The target is a bacterial DUF302 domain-containing protein.

Target sequence: MSYFIRLSTNFKFDDAIDRMTKALQTEGFGILTDIDVKATLKEKLDVDFKKYRILGACNPSFAYKAFQVEDQIGIMMPCNVTVIEQDNGHVDISIMDPTAAFNVIENEELQPFAVELKNRLERCLTYLEEE

Starting antibody Fv, numbered sequentially along each chain: VH: EVKLHQSGAELVNPGASVKISCKAPGYSLTRSNVEWVKQRPGHGLEWIGEINPRDGIANYNEKFKDKATFTADTSSNTAYMQLSSLTSDDSAVYYCAKGFLLYWGQGTTVTVSS VL: DIELTQSPSSMYASLGERVTITCKASQDIDRWLNWFQQKPGKSPKTLIYHASNLYDGVPSRFSGSGSGQDYSLIISSLEFEDMGIYYCLQNFVPPFTFGGGTKLELK

Co-folded model of the target and the binder:
Amino acid sequence: MSYFIRLSTNFKFDDAIDRMTKALQTEGFGILTDIDVKATLKEKLDVDFKKYRILGACNPSFAYKAFQVEDQIGIMMPCNVTVIEQDNGHVDISIMDPTAAFNVIENEELQPFAVELKNRLERCLTYLEEE
Amino acid sequence: EVKLHQSGAELVNPGASVKISCKAPGYSLTRSNVEWVKQRPGHGLEWIGEINPRDGIANYNEKFKDKATFTADTSSNTAYMQLSSLTSDDSAVYYCAKGFLLYWGQGTTVTVSS
Amino acid sequence: DIELTQSPSSMYASLGERVTITCKASQDIDRWLNWFQQKPGKSPKTLIYHASNLYDGVPSRFSGSGSGQDYSLIISSLEFEDMGIYYCLQNFVPPFTFGGGTKLELK
């Protein structure tokens, strides 16, 4: 079982980020964190890196209730989305698979959250395929 | 599997108090919140409130804030709801639940004698 | 408080019939809606959670749909054991609230 679900696209890098951000909003997610990996590595290490963005997506109702069920769940939240420009020119958008990630916690009360969270994130990728 | 077991039926006098227990065998109470719900015969259901046993923070429906008090005892793995100043309007079936009203206890009937 | 309006309040249906029960919320509840069944003298039994996810052990003839304010429970082919009272509930924000119920009876 993979820990991520990937969509390969022909979008431009910045366009992919904008489209995914809007798709996430339709499913109730806001972006809490936004890490520009290329810029950060250039700043910290003076190395060149490919375009790589990490977006931390959060749905407040999910987050609140997940914290009520599992105190340490914040280690696995927010749900990260990666946007990566690959050498072949494609832009890959990948989401965390909550069913794989939460499985190691061994808390069955998280199972309904993992299922719904995965369904919402997969719908986001489906919206992008249909565009 | 989440299984909830509640204390047995209560017949009580007006003006008295009653304390209903809810156990979660196989689960630590410190793991998650517990919900409480009231159902009167022929009436709908009403959420009374919830408690998180980890910190003891309770959230009450405004309608019940002067009626119900939630506690939890981690050593016995038991959550409690106390109902005070009982009247005939308090005669009902009371449920505990978990998972934000996903898993339900079997119910406890409280009858306030006239 | 978020109000949930169920329709109908009661209905008669024949075995094998498709049954639809609706629940309208007074505001967007972001699919935080459960459906449960209650038989006389019994505790609630969850059928659907998060508007459309089938609870473990519930027959596949049950399904849920909806978003925003408008939600439906569907029984694709009614069976005798499906008689009882059906409720929606929202667990989006406290106080959590319930629909008025739908009593389903055999025609």

Nothing here was measured: all structures and outcomes are computed predictions.

Do light-chain Y49F and N91I enhance, preserve or weaken predicted affinity? Framework Y49 rests against target P112, and the backbone of N91, in CDR-L3, hydrogen-bonds to target K65. The pair looks neutral, so the starting design remains the incumbent. Both contacts survive, and I91 also leans on K65. The tyrosine hydroxyl seems dispensable.

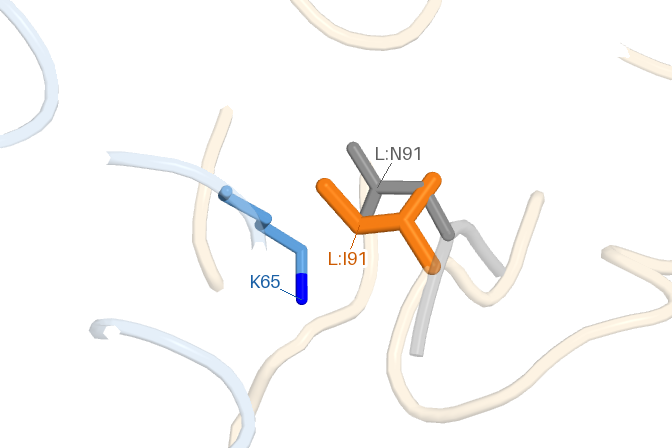
Light-chain N91I beside target K65, with the old side chain gray, the new one orange and target residues blue. Only one of the repeated predictions is pictured each time, with dashes for its possible hydrogen bonds; a bond that most other predictions lack is treated as absent in the text.

Does predicted binding rise after heavy-chain R31Y and light-chain W32F? R31, in CDR-H1, hydrogen-bonds to the target's E106 backbone and touches N107; W32, in CDR-L1, lies against target S61, F62, K65 and F113. No, it falls sharply, and the complex cannot be placed reliably. Tyrosine may be unable to replace arginine's long polar reach, but this round cannot separate the substitutions.

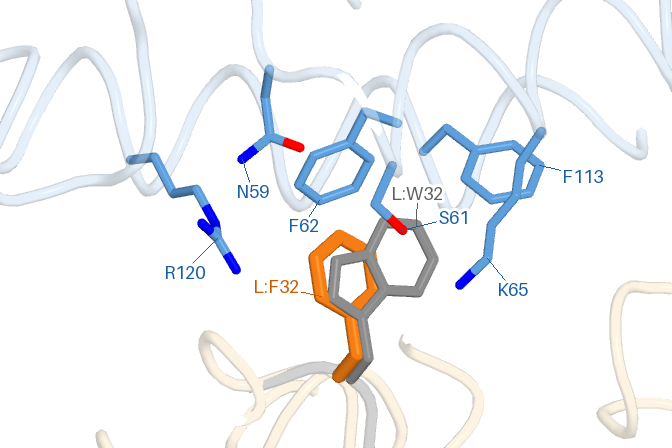
Light-chain W32F near target S61, F62, K65 and F113.

Does pairing light-chain W32F with light-chain F92G leave predicted binding unchanged? F92, in CDR-L3, touches target S61 and bonds to K65 through its backbone. Yes, roughly unchanged. F32 keeps the tryptophan's contacts except target F113, and the G92 backbone bonds to S61. Since W32F is tolerated here, suspicion for the previous round shifts toward heavy-chain R31Y.

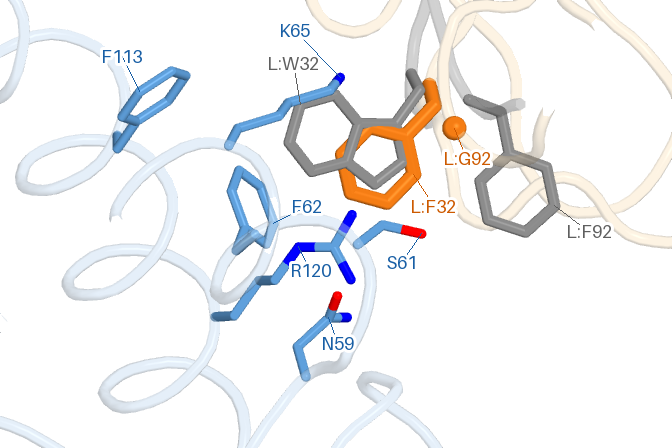
Light-chain W32F and F92G near target S61, F62, K65 and F113.

Do heavy-chain G99V and light-chain F92G improve or worsen modelled binding? G99, in CDR-H3, only grazes target E109, while F92 meets target S61 and K65. They worsen it. V99 presses against target E109 and F113, but G92 makes little contact and light-chain H50 loses target F62. A branched side chain may crowd the loop at 99, though its effect is not isolated.

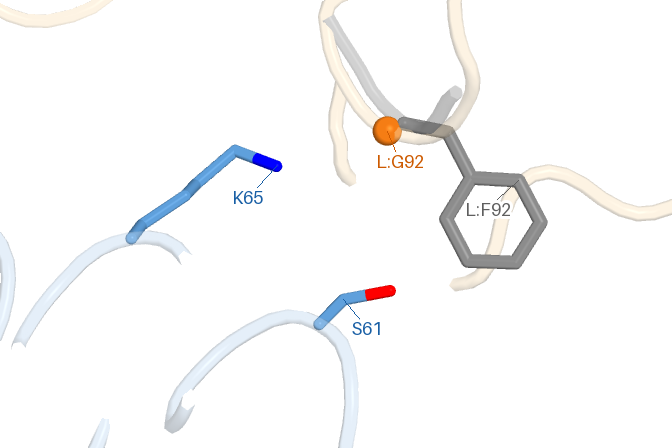
Light-chain F92G beside target S61 and K65.

Is a variant with heavy-chain Y103R and light-chain D30G predicted to bind less well than the incumbent? Y103, in CDR-H3, skims target E108, E109 and P112; D30, in CDR-L1, hydrogen-bonds to target N59 and forms a salt bridge and backbone bond with R120. Yes, far less well, with no dependable arrangement. Losing the acid opposite R120 is a plausible cause, although Y103 could also support its own loop.

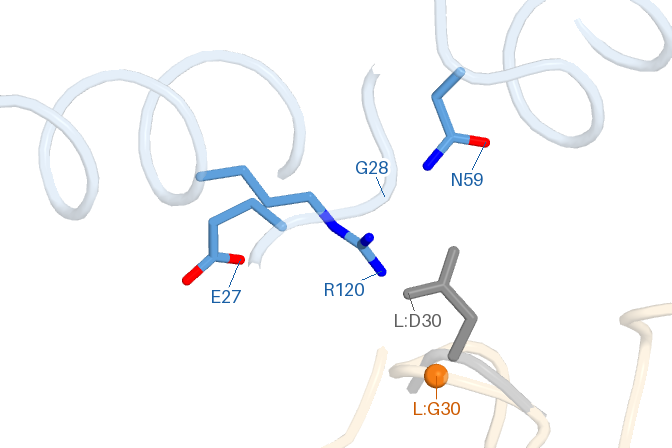
Light-chain D30G, overlaid on the earlier pose, near target N59 and R120.

How would you classify the predicted effect of heavy-chain L102K with light-chain D30T? L102, in CDR-H3, sits against target P112, and D30 pairs with target R120. It is strongly detrimental, leaving the binding position uncertain. Threonine cannot form the salt bridge, and lysine puts charge at a nonpolar contact; either could be responsible.

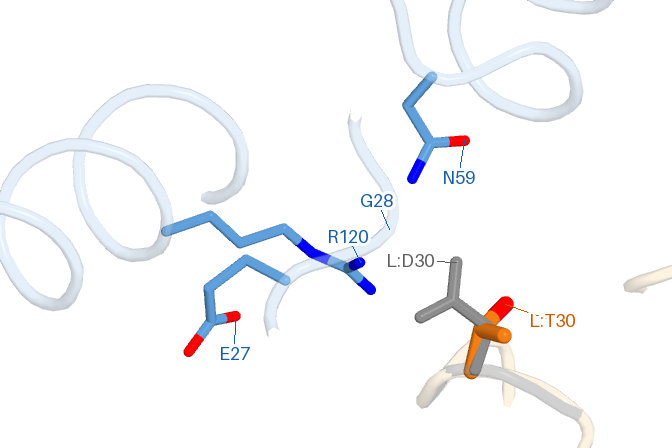
Light-chain D30T, overlaid on the earlier pose, near target N59 and R120.

Is binding expected to rise after heavy-chain S32K and R54Y? S32, in CDR-H1, touches target V69 and hydrogen-bonds to E109; R54, in CDR-H2, forms a salt bridge with target D71 and bonds to the F67 backbone. No, it drops steeply, and no trustworthy complex emerges. Lysine may be too long for the serine's niche despite the nearby acid, and tyrosine gives up the charge pairing.

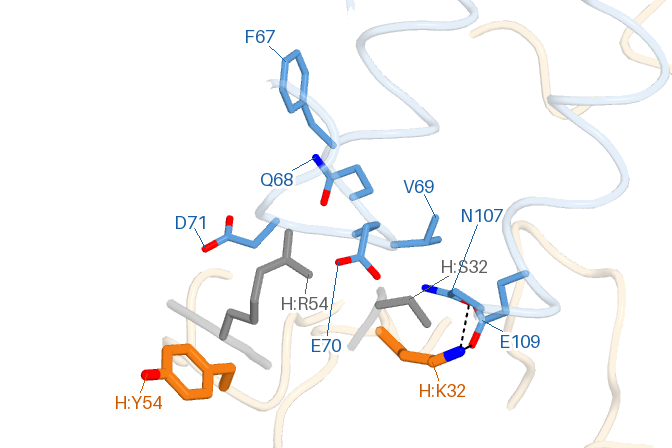
Heavy-chain S32K and R54Y near target F67, V69, D71 and E109.

Does light-chain N91W leave modelled binding unchanged? The asparagine contributes only its backbone bond to target K65. No, binding is predicted to go up, and this variant becomes the incumbent. W91 keeps that bond and lies against both target K65 and F113. Nearby, heavy-chain K98 and G99 gain contacts with target E109. The broad ring probably fills space between the lysine's hydrocarbon stem and the phenylalanine, which the earlier isoleucine did not span.

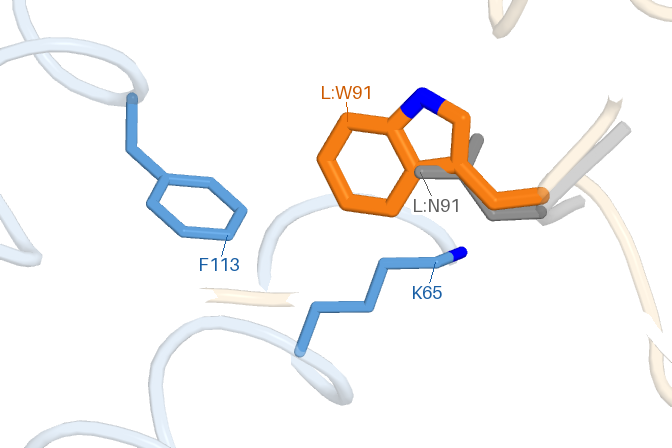
Light-chain N91W beside target K65 and F113.

Does light-chain F92A improve or worsen predicted binding? In the new incumbent, F92 engages the target only through its backbone bond to K65. It worsens it greatly, and the docking becomes unreliable. The contacts do not explain this, since alanine has the same backbone. Bulk may steady the loop beside W91, but glycine was tolerated in one earlier pairing, so any such need depends on context.

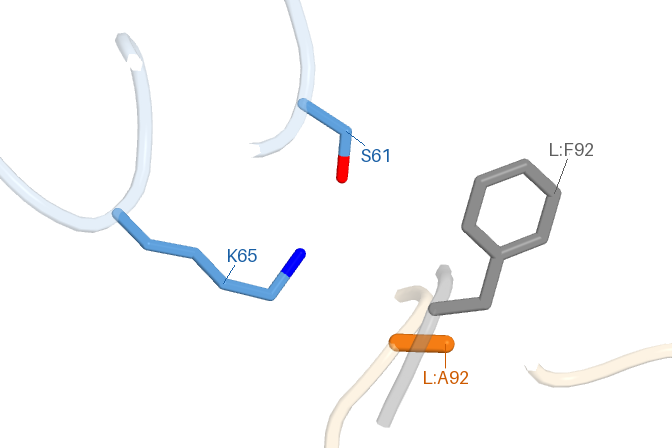
Light-chain F92A beside target S61 and K65.

Is the heavy-chain K98R variant expected to bind less well than the incumbent? K98, at the base of CDR-H3, lies against target E109 and forms a salt bridge with it. Yes, much less well, with no convincing fit. Because the charge is preserved, the likely problem is shape: arginine's longer side chain and wide, flat tip may not fit here.

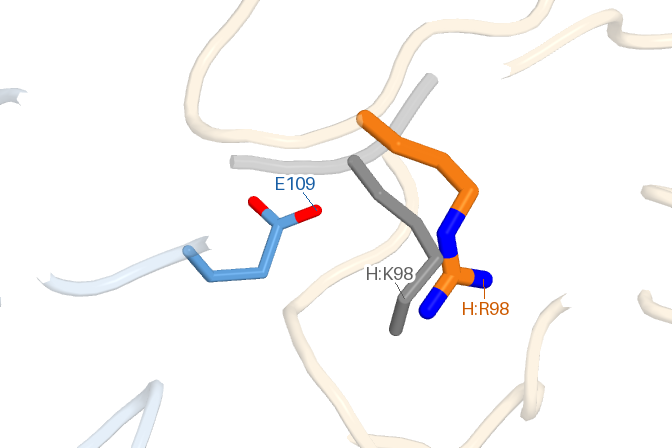
Heavy-chain K98R beside target E109.

Are light-chain R31S and F92L enhancing, neutral or detrimental in the prediction? R31, in CDR-L1, sits near the similarly charged target R123, and F92 supplies its backbone bond to target K65. They are enhancing, and both carry forward. S31 just brushes target R120, while L92 keeps the bond. Relief of charge repulsion is a likely contributor, and leucine may retain bulk that alanine lacked, but neither substitution is tested alone.

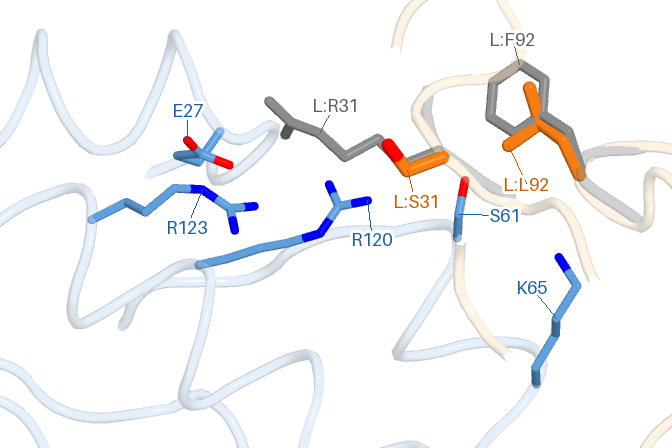
Light-chain R31S and F92L near target K65, R120 and R123.

Does computed affinity rise after heavy-chain N33H? N33, in CDR-H1, touches target Q68, and their backbones share a hydrogen bond. No, it falls. H33 keeps both interactions, but heavy-chain R54 loses its bond to the target's F67 backbone. The larger ring may nudge the neighboring loop.

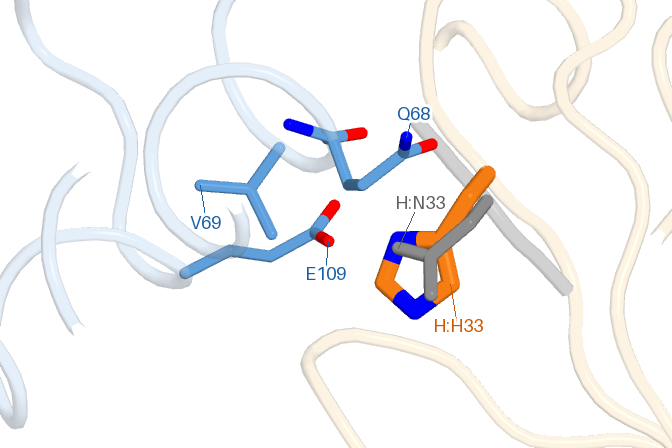
Heavy-chain N33H near target Q68, V69 and E109.

Do heavy-chain S32G and light-chain W32F leave predicted binding unchanged? The serine meets target V69 and E109, and the tryptophan covers target S61, F62, K65 and F113. No, it goes up, and both join the incumbent. G32 retains only faint contact, and F32 again gives up target F113. Heavy-chain N33 loses target Q68, but heavy-chain N52 bonds to that residue's backbone, and light-chain D30 regains target N59. With light-chain W91 already covering F113, smaller residues may let the loops settle better; the credit cannot be divided.

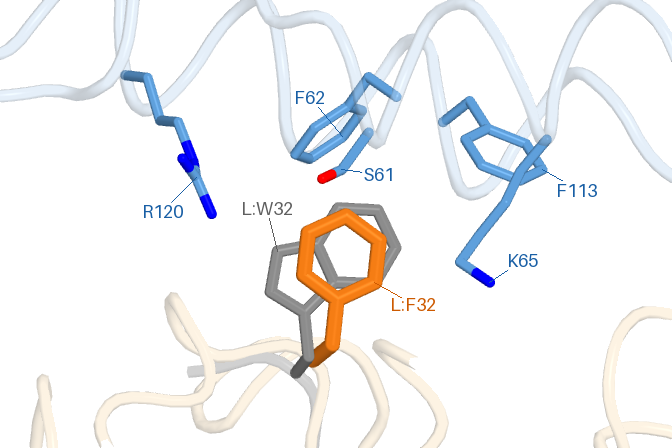
Light-chain W32F near target S61, F62, K65 and F113.

Do heavy-chain F100G and light-chain F32W improve or worsen expected binding? F100, in CDR-H3, nestles against target K65 and F113, and F32 touches target S61, F62 and K65. They worsen it considerably. G100 makes no lasting contact, and although W32 reaches target F113, light-chain W91 loses it. Earlier incumbents accommodated W32, so the cavity left by F100 is the likelier cause.

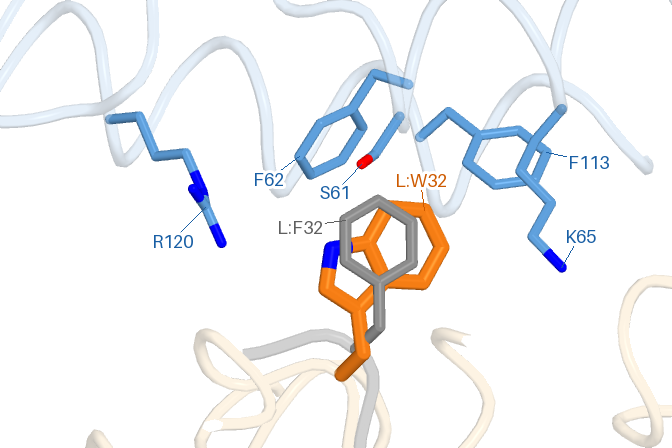
Light-chain F32W near target S61, F62, K65 and F113.

Is a variant with heavy-chain F100G and Y103L predicted to bind less well than the incumbent? F100 covers target K65 and F113, while Y103 lightly touches target E108 and E109. Yes, far less well, and its position on the target is unresolved. Both variants lacking F100 fare badly, which suggests an aromatic anchor, though each carries a second substitution.

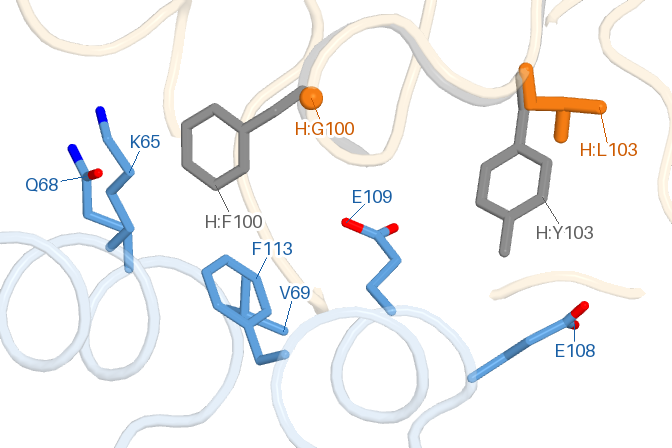
Heavy-chain F100G and Y103L, overlaid on the earlier pose, near target K65, E108, E109 and F113.

Which design comes out best overall? It is the incumbent from round 13, carrying heavy-chain S32G and light-chain R31S, W32F, N91W and F92L. It is predicted to bind far better than the starting design, with a confidently modelled interface.

Final sequence: VH: EVKLHQSGAELVNPGASVKISCKAPGYSLTRGNVEWVKQRPGHGLEWIGEINPRDGIANYNEKFKDKATFTADTSSNTAYMQLSSLTSDDSAVYYCAKGFLLYWGQGTTVTVSS VL: DIELTQSPSSMYASLGERVTITCKASQDIDSFLNWFQQKPGKSPKTLIYHASNLYDGVPSRFSGSGSGQDYSLIISSLEFEDMGIYYCLQWLVPPFTFGGGTKLELK

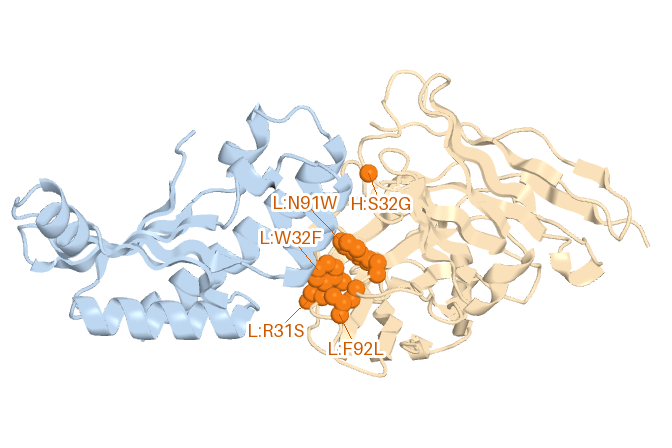
The whole final complex, with the target pale blue, the binder pale orange and the side chains that differ from the start as orange spheres.

What does this target want from a binder? The predictions favor aromatic cover over the target's helical patch of S61, F62, K65 and F113, supplied by heavy-chain F100 and light-chain F32, H50 and W91. The tryptophan is the only gain traced to a single substitution. Beside that patch, target P112 takes nonpolar contact from heavy-chain L102 and light-chain Y49.

Around the rim, they favor matched charges and hydrogen bonds: heavy-chain K98 opposite target E109, light-chain D30 opposite R120, heavy-chain R31 reaching the E106 backbone, and light-chain N53 meeting E116 and N119. Small residues appear to suit heavy-chain 32 and 99, as does a neutral one at light-chain 31, near the target's arginines.

The predictions argue most directly against arginine at heavy-chain 98, histidine at heavy-chain 33 and alanine at light-chain 92 beside W91. On the weaker evidence of paired substitutions, they also discourage removing the heavy-chain F100 ring, the light-chain D30 acid, or the heavy-chain arginines at 31 and 54.